# A nanobody against the helix and strand face of a DUF2188 protein

The surface that the nanobody covered on its target, a DUF2188 domain-containing protein from Luteimonas, was formed by a helix and a neighbouring strand. The helix mixed nonpolar side chains with polar and charged ones, while the strand consisted mostly of small residues. Every structure and outcome described here was computed, and none was measured.

Target sequence: MVRELIEVEASGDGWLVRGEGAALSCATKLQAIEQAHTLASRRYVETGRPTAVRVPVVGGMAVIVGACG

Starting nanobody sequence: QVQLVESGGGSVQAGGSLRLSCAASGSVGIIVMTGWFRQAPGKEREGVAALLRFFGFKYYANSVKGRFTVSLDNAKNTVYLQMNSLKPEDTALYYCAAALRFSFGRLEASKYDYWGQGTQVTVSA

Modelled complex:
């Protein structure tokens, strides 16, 4: 895989931000998307690997909403 | 642990151009967003432009769209604000700000962690 994905997922009553070796729970989707962008930026700085944020949309699909590198 | 120093302010006639610079030093690798804000006498500070450092996303207040451009020179850790077609109402003290976290409130001052001292821009009729 060339690009590391940071995934936003619904999880129970809240939302989960998942990356390689990391997970973070958020109360709202908006907070999760914000945290995902912060994580993607920090992972890019730490590893030098390109990253992206992927978010579910209405209709059940997930889309890339931002990318570093 | 981030310091920001603005430069490039000055006086110009309406219709003119200026380029502001924001040089960042210290722990610059942790900056996620850089924003430009301005405050005219007797008014509240307002967001003008913002840039997400690694994503390439740029945001502008409606009052400056099409006239102002924000950009980054990553090698110099310097963010620029190119201001064209300046109007007297652009007269203000312009601040550079940096945030360590991404926020959809890109033009909200409360989302920014570090601030420069400001550079004055004066546009005469």
């Amino acid at each position: 895989m060339v690009r590391e994905l940071i995934e936003v997922e619904a999880s129970g009553d809240g939302w989960l931000v998942r990356g390689e070796g990391a997970a973070l729970s958020c109360a709202t989707k908006l907070q999760a998307i914000e945290q995902a962008h912060t994580l993607a930026s920090r992972r890019y700085v730490e590893t030098g690997r390109p990253t992206a944020v992927r978010v579910p949309v209405v209709g059940g699909m997930a889309v890339i909403v931002g990318a570093c590198g | 642990q981030v310091q920001l120093v603005e430069s490039g302010g000055g006086s110009v006639q309406a219709g003119g151009s200026l380029r502001l610079s924001c040089a960042a030093s210290g722990s610059v690798g942790i900056i996620v967003m850089t924003g430009w804000f301005r405050q005219a006498p007797g008014k509240e500070r307002e967001g003008v432009a913002a840039l997400l450092r690694f994503f390439g996303f740029k945001y502008y207040a409606n009052s400056v769209k099409g006239r102002f451009t924000v950009s980054l020179d990553n090698a110099k850790n310097t963010v620029y604000l190119q201001m064209n077609s300046l109007k007297p109402e652009d007269t203000a003290l312009y601040y550079c700000a940096a945030a360590l976290r991404f926020s959809f409130g890109r033009l909200e001052a409360s989302k920014y962690d570090y601030w420069g001292q400001g550079t004055q821009v004066t546009v005469s009729a």

Residues are numbered sequentially along each chain, not by an antibody scheme.

In the starting model, the binder's CDR2 loop spanned helix and strand. Its F54 lay against target S41, Y44, V45 and C68, its F55 against H37, G66, A67 and C68, and its F57 against G66. In CDR3, F102 rested on target E34 and H37 and made a backbone hydrogen bond to T38, while F104 covered L30, I33 and E34 with a backbone hydrogen bond to E34. Binder L100 and R101 sat by target R42.

Each mutant was made from the running best, initially the starting design, and compared with it. Changes came in pairs, so each outcome belonged to the pair.

## The strand beneath CDR2

The first mutant combined F55G in CDR2 with S103V in CDR3, and predicted binding was greatly reduced. F55 had covered target H37 and the strand from G66 to C68, whereas S103 had only grazed E34. The mutant could not be placed reliably on the target. Small strand residues leave a flat surface that suits an aromatic ring, and glycine probably left it bare.

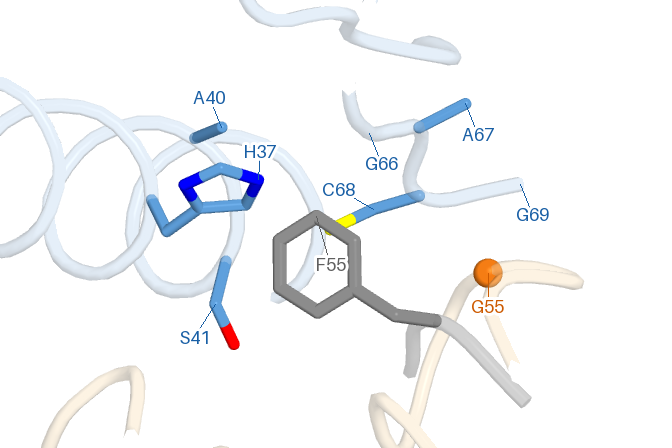
The binder's F55G change near target H37 and G66 to G69, with the old side chain in gray, the new residue in orange and target residues in blue. Each close-up shows one of several predicted models, with close polar atoms joined by dashes; only those that persist from model to model count as bonds in the text.

F55R with F104S also greatly reduced predicted binding. The rings that had lain on the target strand and on L30, I33 and E34 were both gone, and no dependable complex emerged. Arginine is costly to bury and serine offers little nonpolar surface, so either could have been responsible.

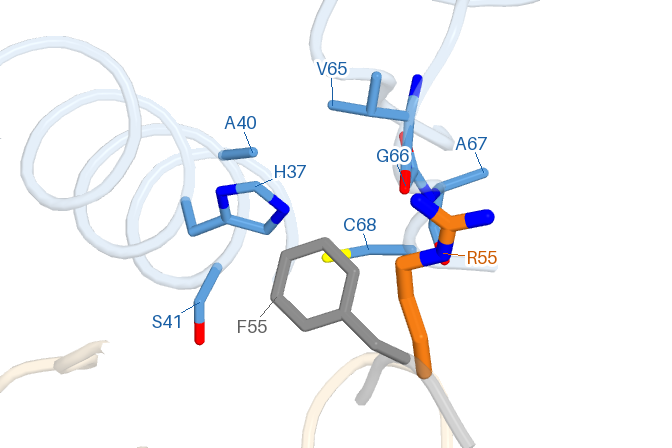
F55R, overlaid on the earlier design's pose, beside target H37 and V65 to C68.

Predicted binding was sharply reduced by F55L with F104L. Leucine kept both binder positions hydrophobic, yet the model gave no trustworthy arrangement in place of the old strand and helix contacts. This suggested that at least one site needed the size or flatness of phenylalanine as well as its nonpolar character.

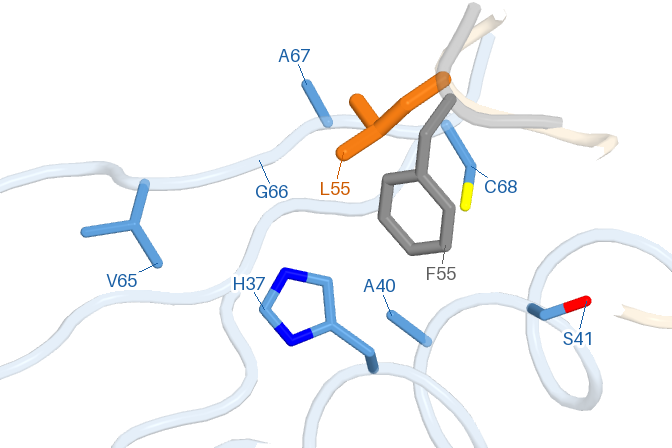
F55L, superimposed on the earlier pose, with target H37, S41 and V65 to C68.

## The helix around target R42

With L100D and R101I in CDR3, predicted binding was greatly reduced. L100 had made a backbone hydrogen bond to target R42, and R101 had held a positive charge close to that same arginine. Removing a repulsion and adding an acid might have seemed favorable, but the mutant's position on the target became uncertain. The old contacts did not explain this result.

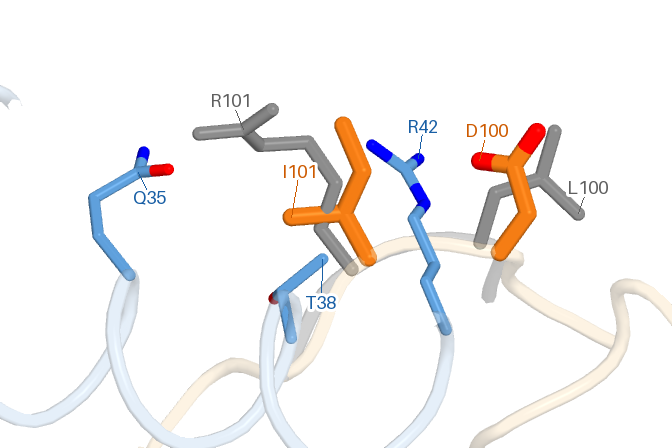
L100D and R101I with target Q35, T38 and R42.

## Aromatic contacts along the helix

Pairing F54L in CDR2 with S103T in CDR3 strongly reduced predicted binding. F54 had fitted against target S41, Y44, V45 and C68, while S103 had scarcely reached E34. No reliable new contacts could be read. Leucine may have fitted the site poorly, or the branched threonine may have disturbed the loop between binder F102 and F104.

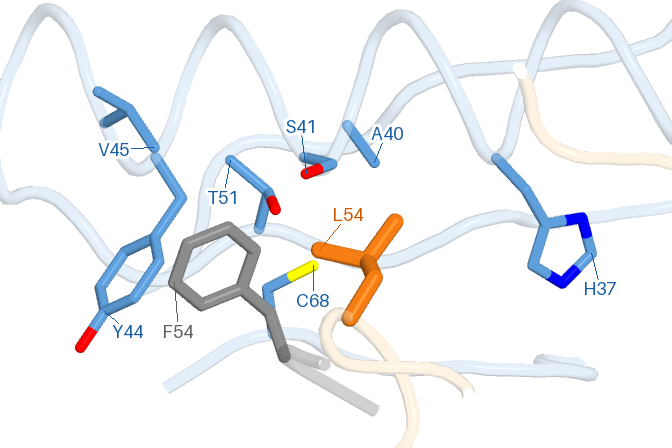
F54L, overlaid on the earlier pose, among target S41, Y44, V45 and C68.

F54L was next combined with F104W, and predicted binding was again greatly reduced. The changes altered contacts at opposite ends of the covered helix, near target V45 and near target L30, and left no well-defined complex. Tryptophan is aromatic but bulkier than phenylalanine, though any cost of that bulk could not be separated from F54L.

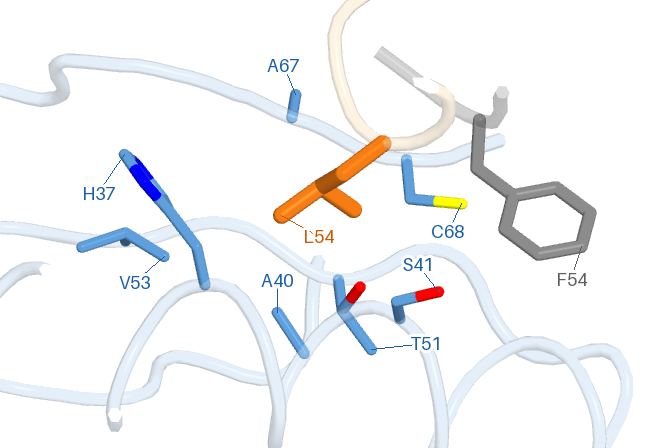
F54L with target H37, A40, S41, A67 and C68.

The mutant carrying F54I and R106A showed reduced predicted binding. Binder I54 still lay against target Y44, V45 and C68 but lacked the ring's contact with S41. Position 106 in CDR3 had no persistent target contact before or after. The smaller reach of isoleucine was therefore a plausible cause.

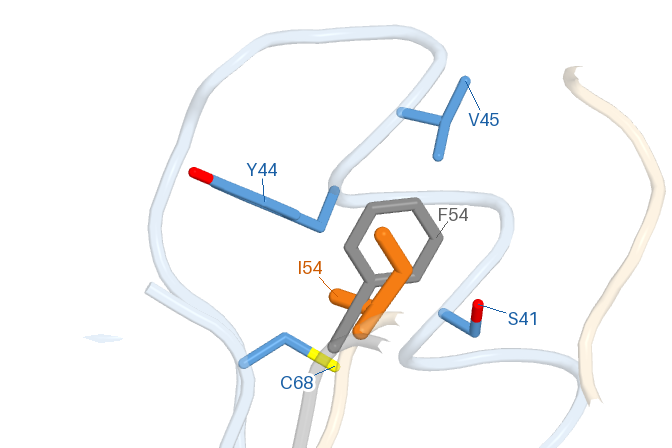
F54I beside target S41, Y44, V45 and C68.

F54D together with F102L reduced predicted binding by a large margin. Aspartate brought a charge to the position that had faced target Y44, V45 and C68, and leucine replaced the CDR3 ring on E34 and H37. The binder had no convincing placement. Stripping water from a carboxylate in a largely nonpolar site is costly, and may have added to the loss of the rings.

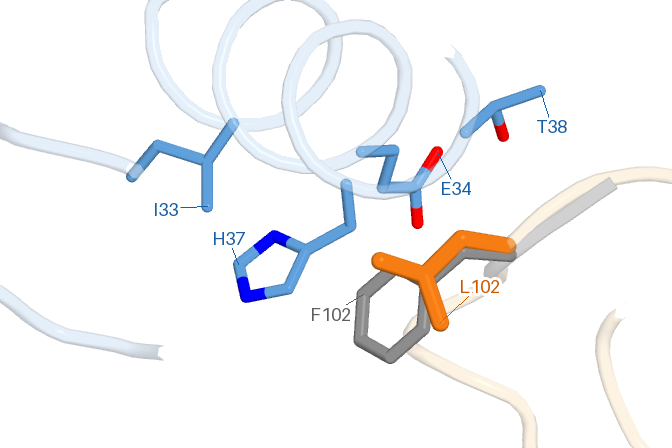
F102L, laid onto the earlier pose, with target I33, E34, H37 and T38.

Predicted binding was greatly reduced for F54W with F102Q. The ring by target Y44 grew larger, the ring by H37 became a flexible polar amide, and the model no longer located the binder with confidence. Crowding at the first site and lost packing at the second were both possible explanations.

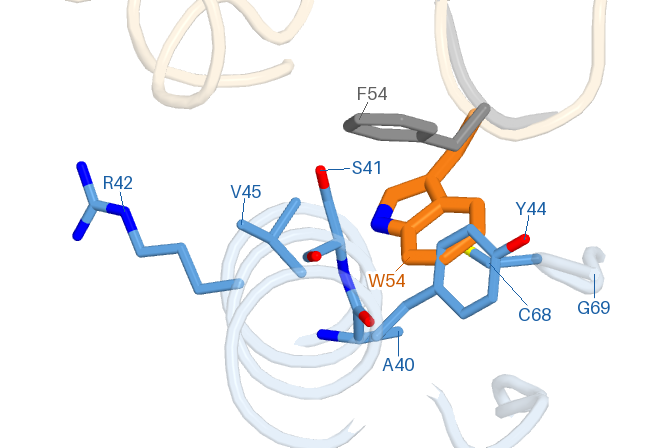
F54W, superimposed on the earlier pose, near target S41, Y44, V45 and C68.

F57H in CDR2 and F104N in CDR3 reduced predicted binding. Where F57 had rested on target G66, histidine only brushed V65 and G66. N104 kept the backbone hydrogen bond and the contact with target E34 but lost L30 and I33. Binder F55 gained a contact with target V53, apparently too little to compensate. The mutant illustrated how a backbone hydrogen bond can survive a change that removes the nonpolar packing beside it.

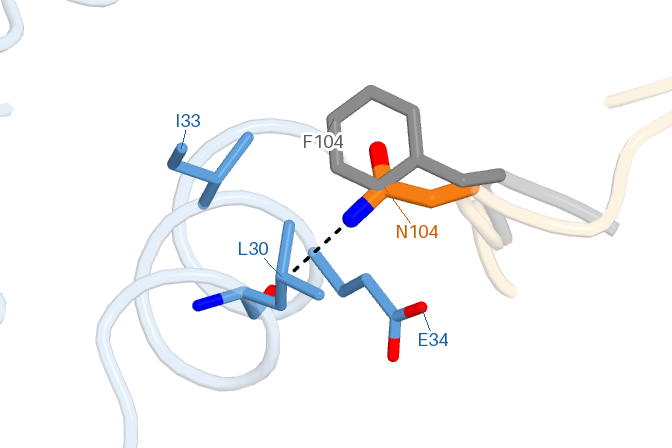
F104N with target L30, I33 and E34.

When V32A in CDR1 accompanied F102L, predicted binding was severely reduced. V32 had made only glancing contact with target S41, whereas F102 had engaged E34, H37 and T38. No reliable complex remained. An aromatic ring can pack broadly against histidine, so its loss was a reasonable suspect, although V32 may also have supported the binder's loops.

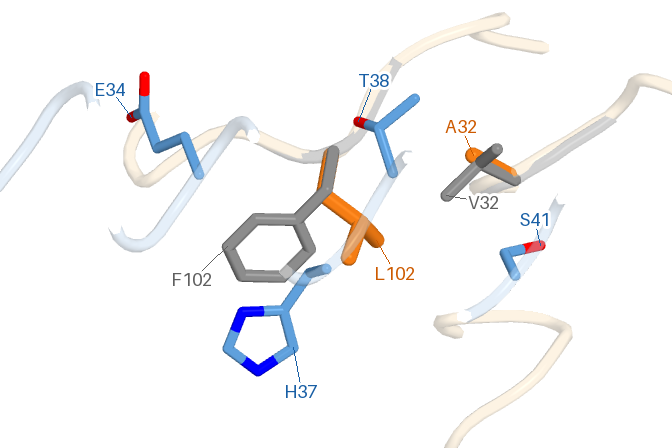
F102L and V32A, overlaid on the earlier pose, with target E34, H37, T38 and S41.

## The rim at target E34 and V45

G29K in CDR1 with K111R in CDR3 improved predicted binding. Lysine at position 29 only skimmed target V45, as glycine had. K111 had lacked a steady partner, but R111 formed a salt bridge with target E34. Arginine's long side chain ends in a flat guanidinium group that pairs well with a carboxylate, making the bridge a plausible contributor, though it was not tested alone. Both changes were carried forward in the new running best.

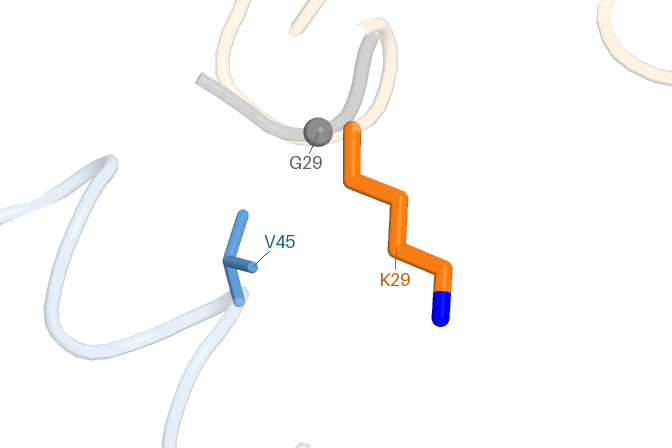
G29K beside target V45.

On that background, M33R with R111K greatly reduced predicted binding. The mutant gave up the arginine that had paired with target E34, and its placement became unreliable. The starting design had formed an interface with K111, so the reversion seemed unlikely to explain everything. Binder M33 in CDR1 had made no lasting target contact, and a charge there may have disturbed the nanobody's own packing.

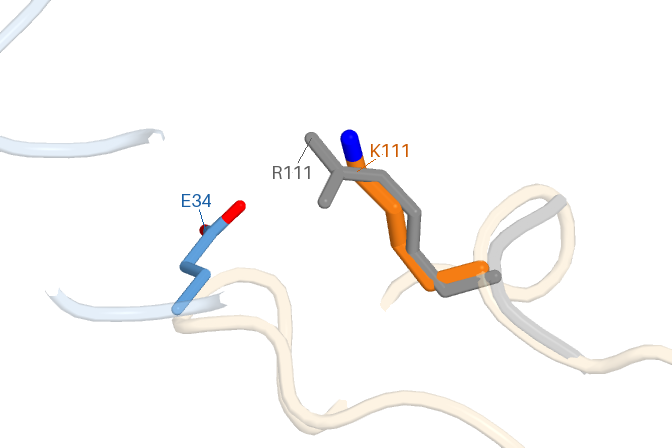
R111K beside target E34.

Predicted binding was reduced by I30Y in CDR1 with F54G in CDR2. Binder I30 had just reached target V45, while Y30 lay against R42. G54 lost the ring's packing on S41, Y44, V45 and C68 and instead made a hydrogen bond between its backbone and that of target G69. Binder V32 and F55 gained contacts with target S41, and binder R53 made a backbone hydrogen bond to it. The modelled interface could thus rearrange without F54, but the new contacts apparently did not repay the loss.

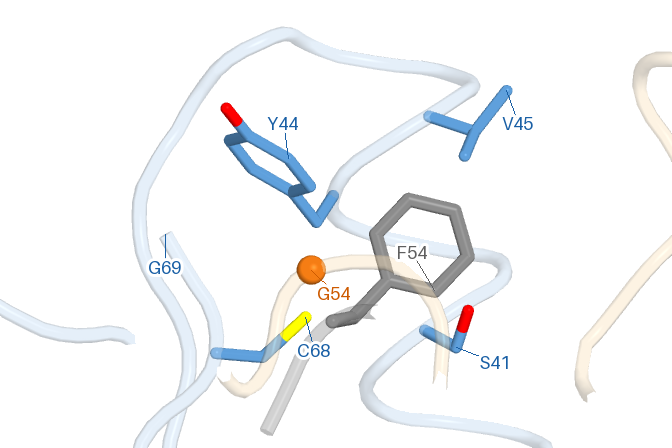
F54G with target S41, Y44, V45, C68 and G69.

I30Y was then paired with A99S in CDR3, and predicted binding was improved. With binder F54 present, Y30 settled against target V45, which isoleucine had only grazed, and binder K29 also came to rest on V45. Position 99 made no steady target contact as either residue. Nearby, binder S103 gained a hydrogen bond to target E34, while L100 lost its backbone hydrogen bond to R42. Better coverage of V45, a small adjustment of CDR3, or both could have produced the gain. This mutant became the running best, retaining K29 and R111.

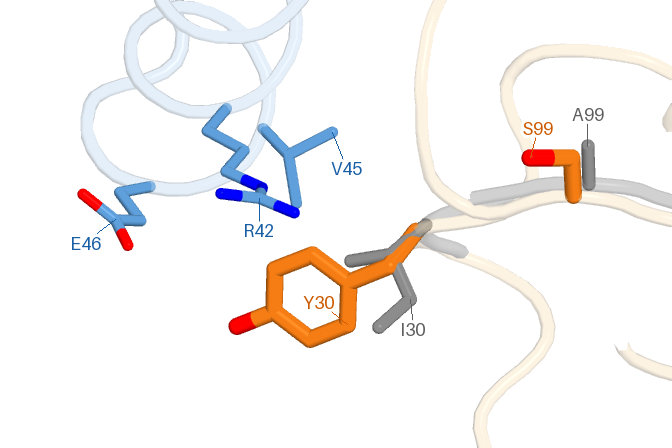
I30Y and A99S with target R42, V45 and E46.

Y30Q with F102L left predicted binding greatly reduced. The binder lost the ring on target V45 and the ring on E34 and H37, and could no longer be positioned with confidence. F102L had now accompanied a large loss with different partner changes, which strengthened the case for phenylalanine there without isolating it.

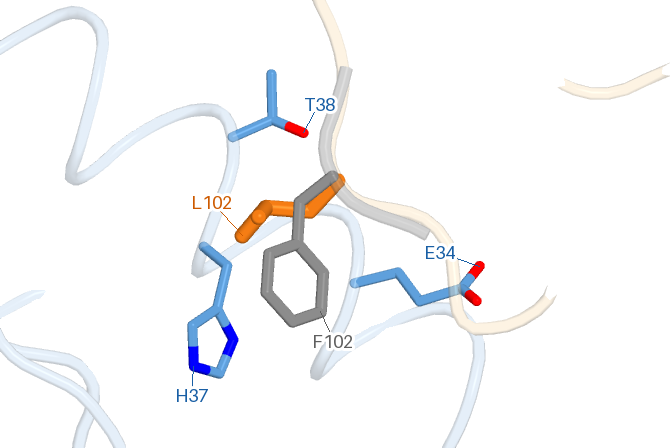
F102L, laid onto the earlier pose, near target E34, H37 and T38.

## The edge of CDR3 by target T38 and R42

The CDR3 changes L100E and R106A improved predicted binding. E100 touched target T38 and R42 only lightly, as leucine had, and position 106 still had no steady contact. The new contacts lay elsewhere: binder Y30 packed against target E46 and hydrogen-bonded to it, and F102 added packing on T38.

Both changes made CDR3 less positive, which may have eased its approach to target R42, but no salt bridge to R42 appeared. Charge alone was also an incomplete explanation, since L100D with R101I had shifted it the same way and fared badly, and R106A had been part of a loss alongside F54I. L100E and R106A were both kept.

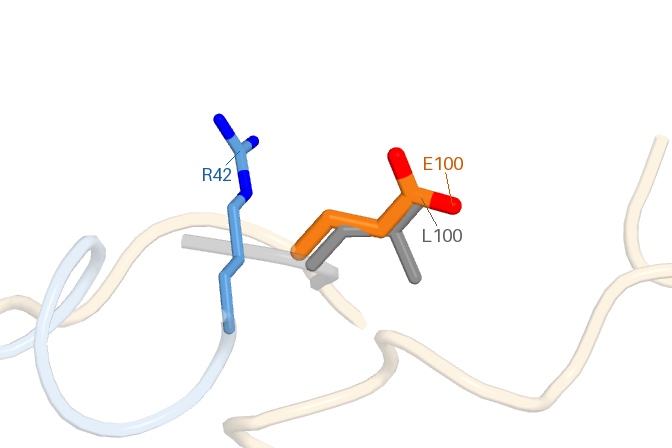
L100E beside target R42.

## The whole interface

That mutant was the best design overall. It carried G29K, I30Y, A99S, L100E, R106A and K111R. Its predicted binding was greatly improved over the start, and its interface was modelled with confidence.

Final nanobody sequence: QVQLVESGGGSVQAGGSLRLSCAASGSVKYIVMTGWFRQAPGKEREGVAALLRFFGFKYYANSVKGRFTVSLDNAKNTVYLQMNSLKPEDTALYYCAASERFSFGALEASRYDYWGQGTQVTVSA

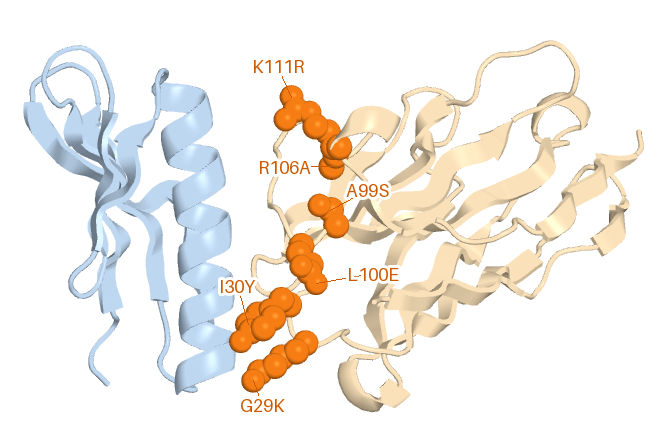
The whole final complex, with the target in pale blue, the binder in pale orange and side chains that differ from the start as orange spheres.

The predictions favored an aromatic core in the binder: F54 against target S41, Y44, V45 and C68, F55 across H37, S41 and the strand, F102 on E34, H37 and T38, and F104 on L30, I33 and E34. Every mutant that replaced one of these phenylalanines had reduced predicted binding, although each also carried another change.

Around that core, they favored side chains matched to the rim. At one end, binder K29 and Y30 covered target V45, with the tyrosine also lying on R42 and hydrogen-bonding to E46. At the other, binder R111 and S103 gave target E34 a salt bridge and a hydrogen bond. S99, E100 and A106 accompanied gains without close contacts of their own.

The changes to avoid were replacements of the core phenylalanines, even by leucine or tryptophan, and probably a charge at binder position 33. The predictions favored keeping those rings and adding complementary packing and polar partners at the edges.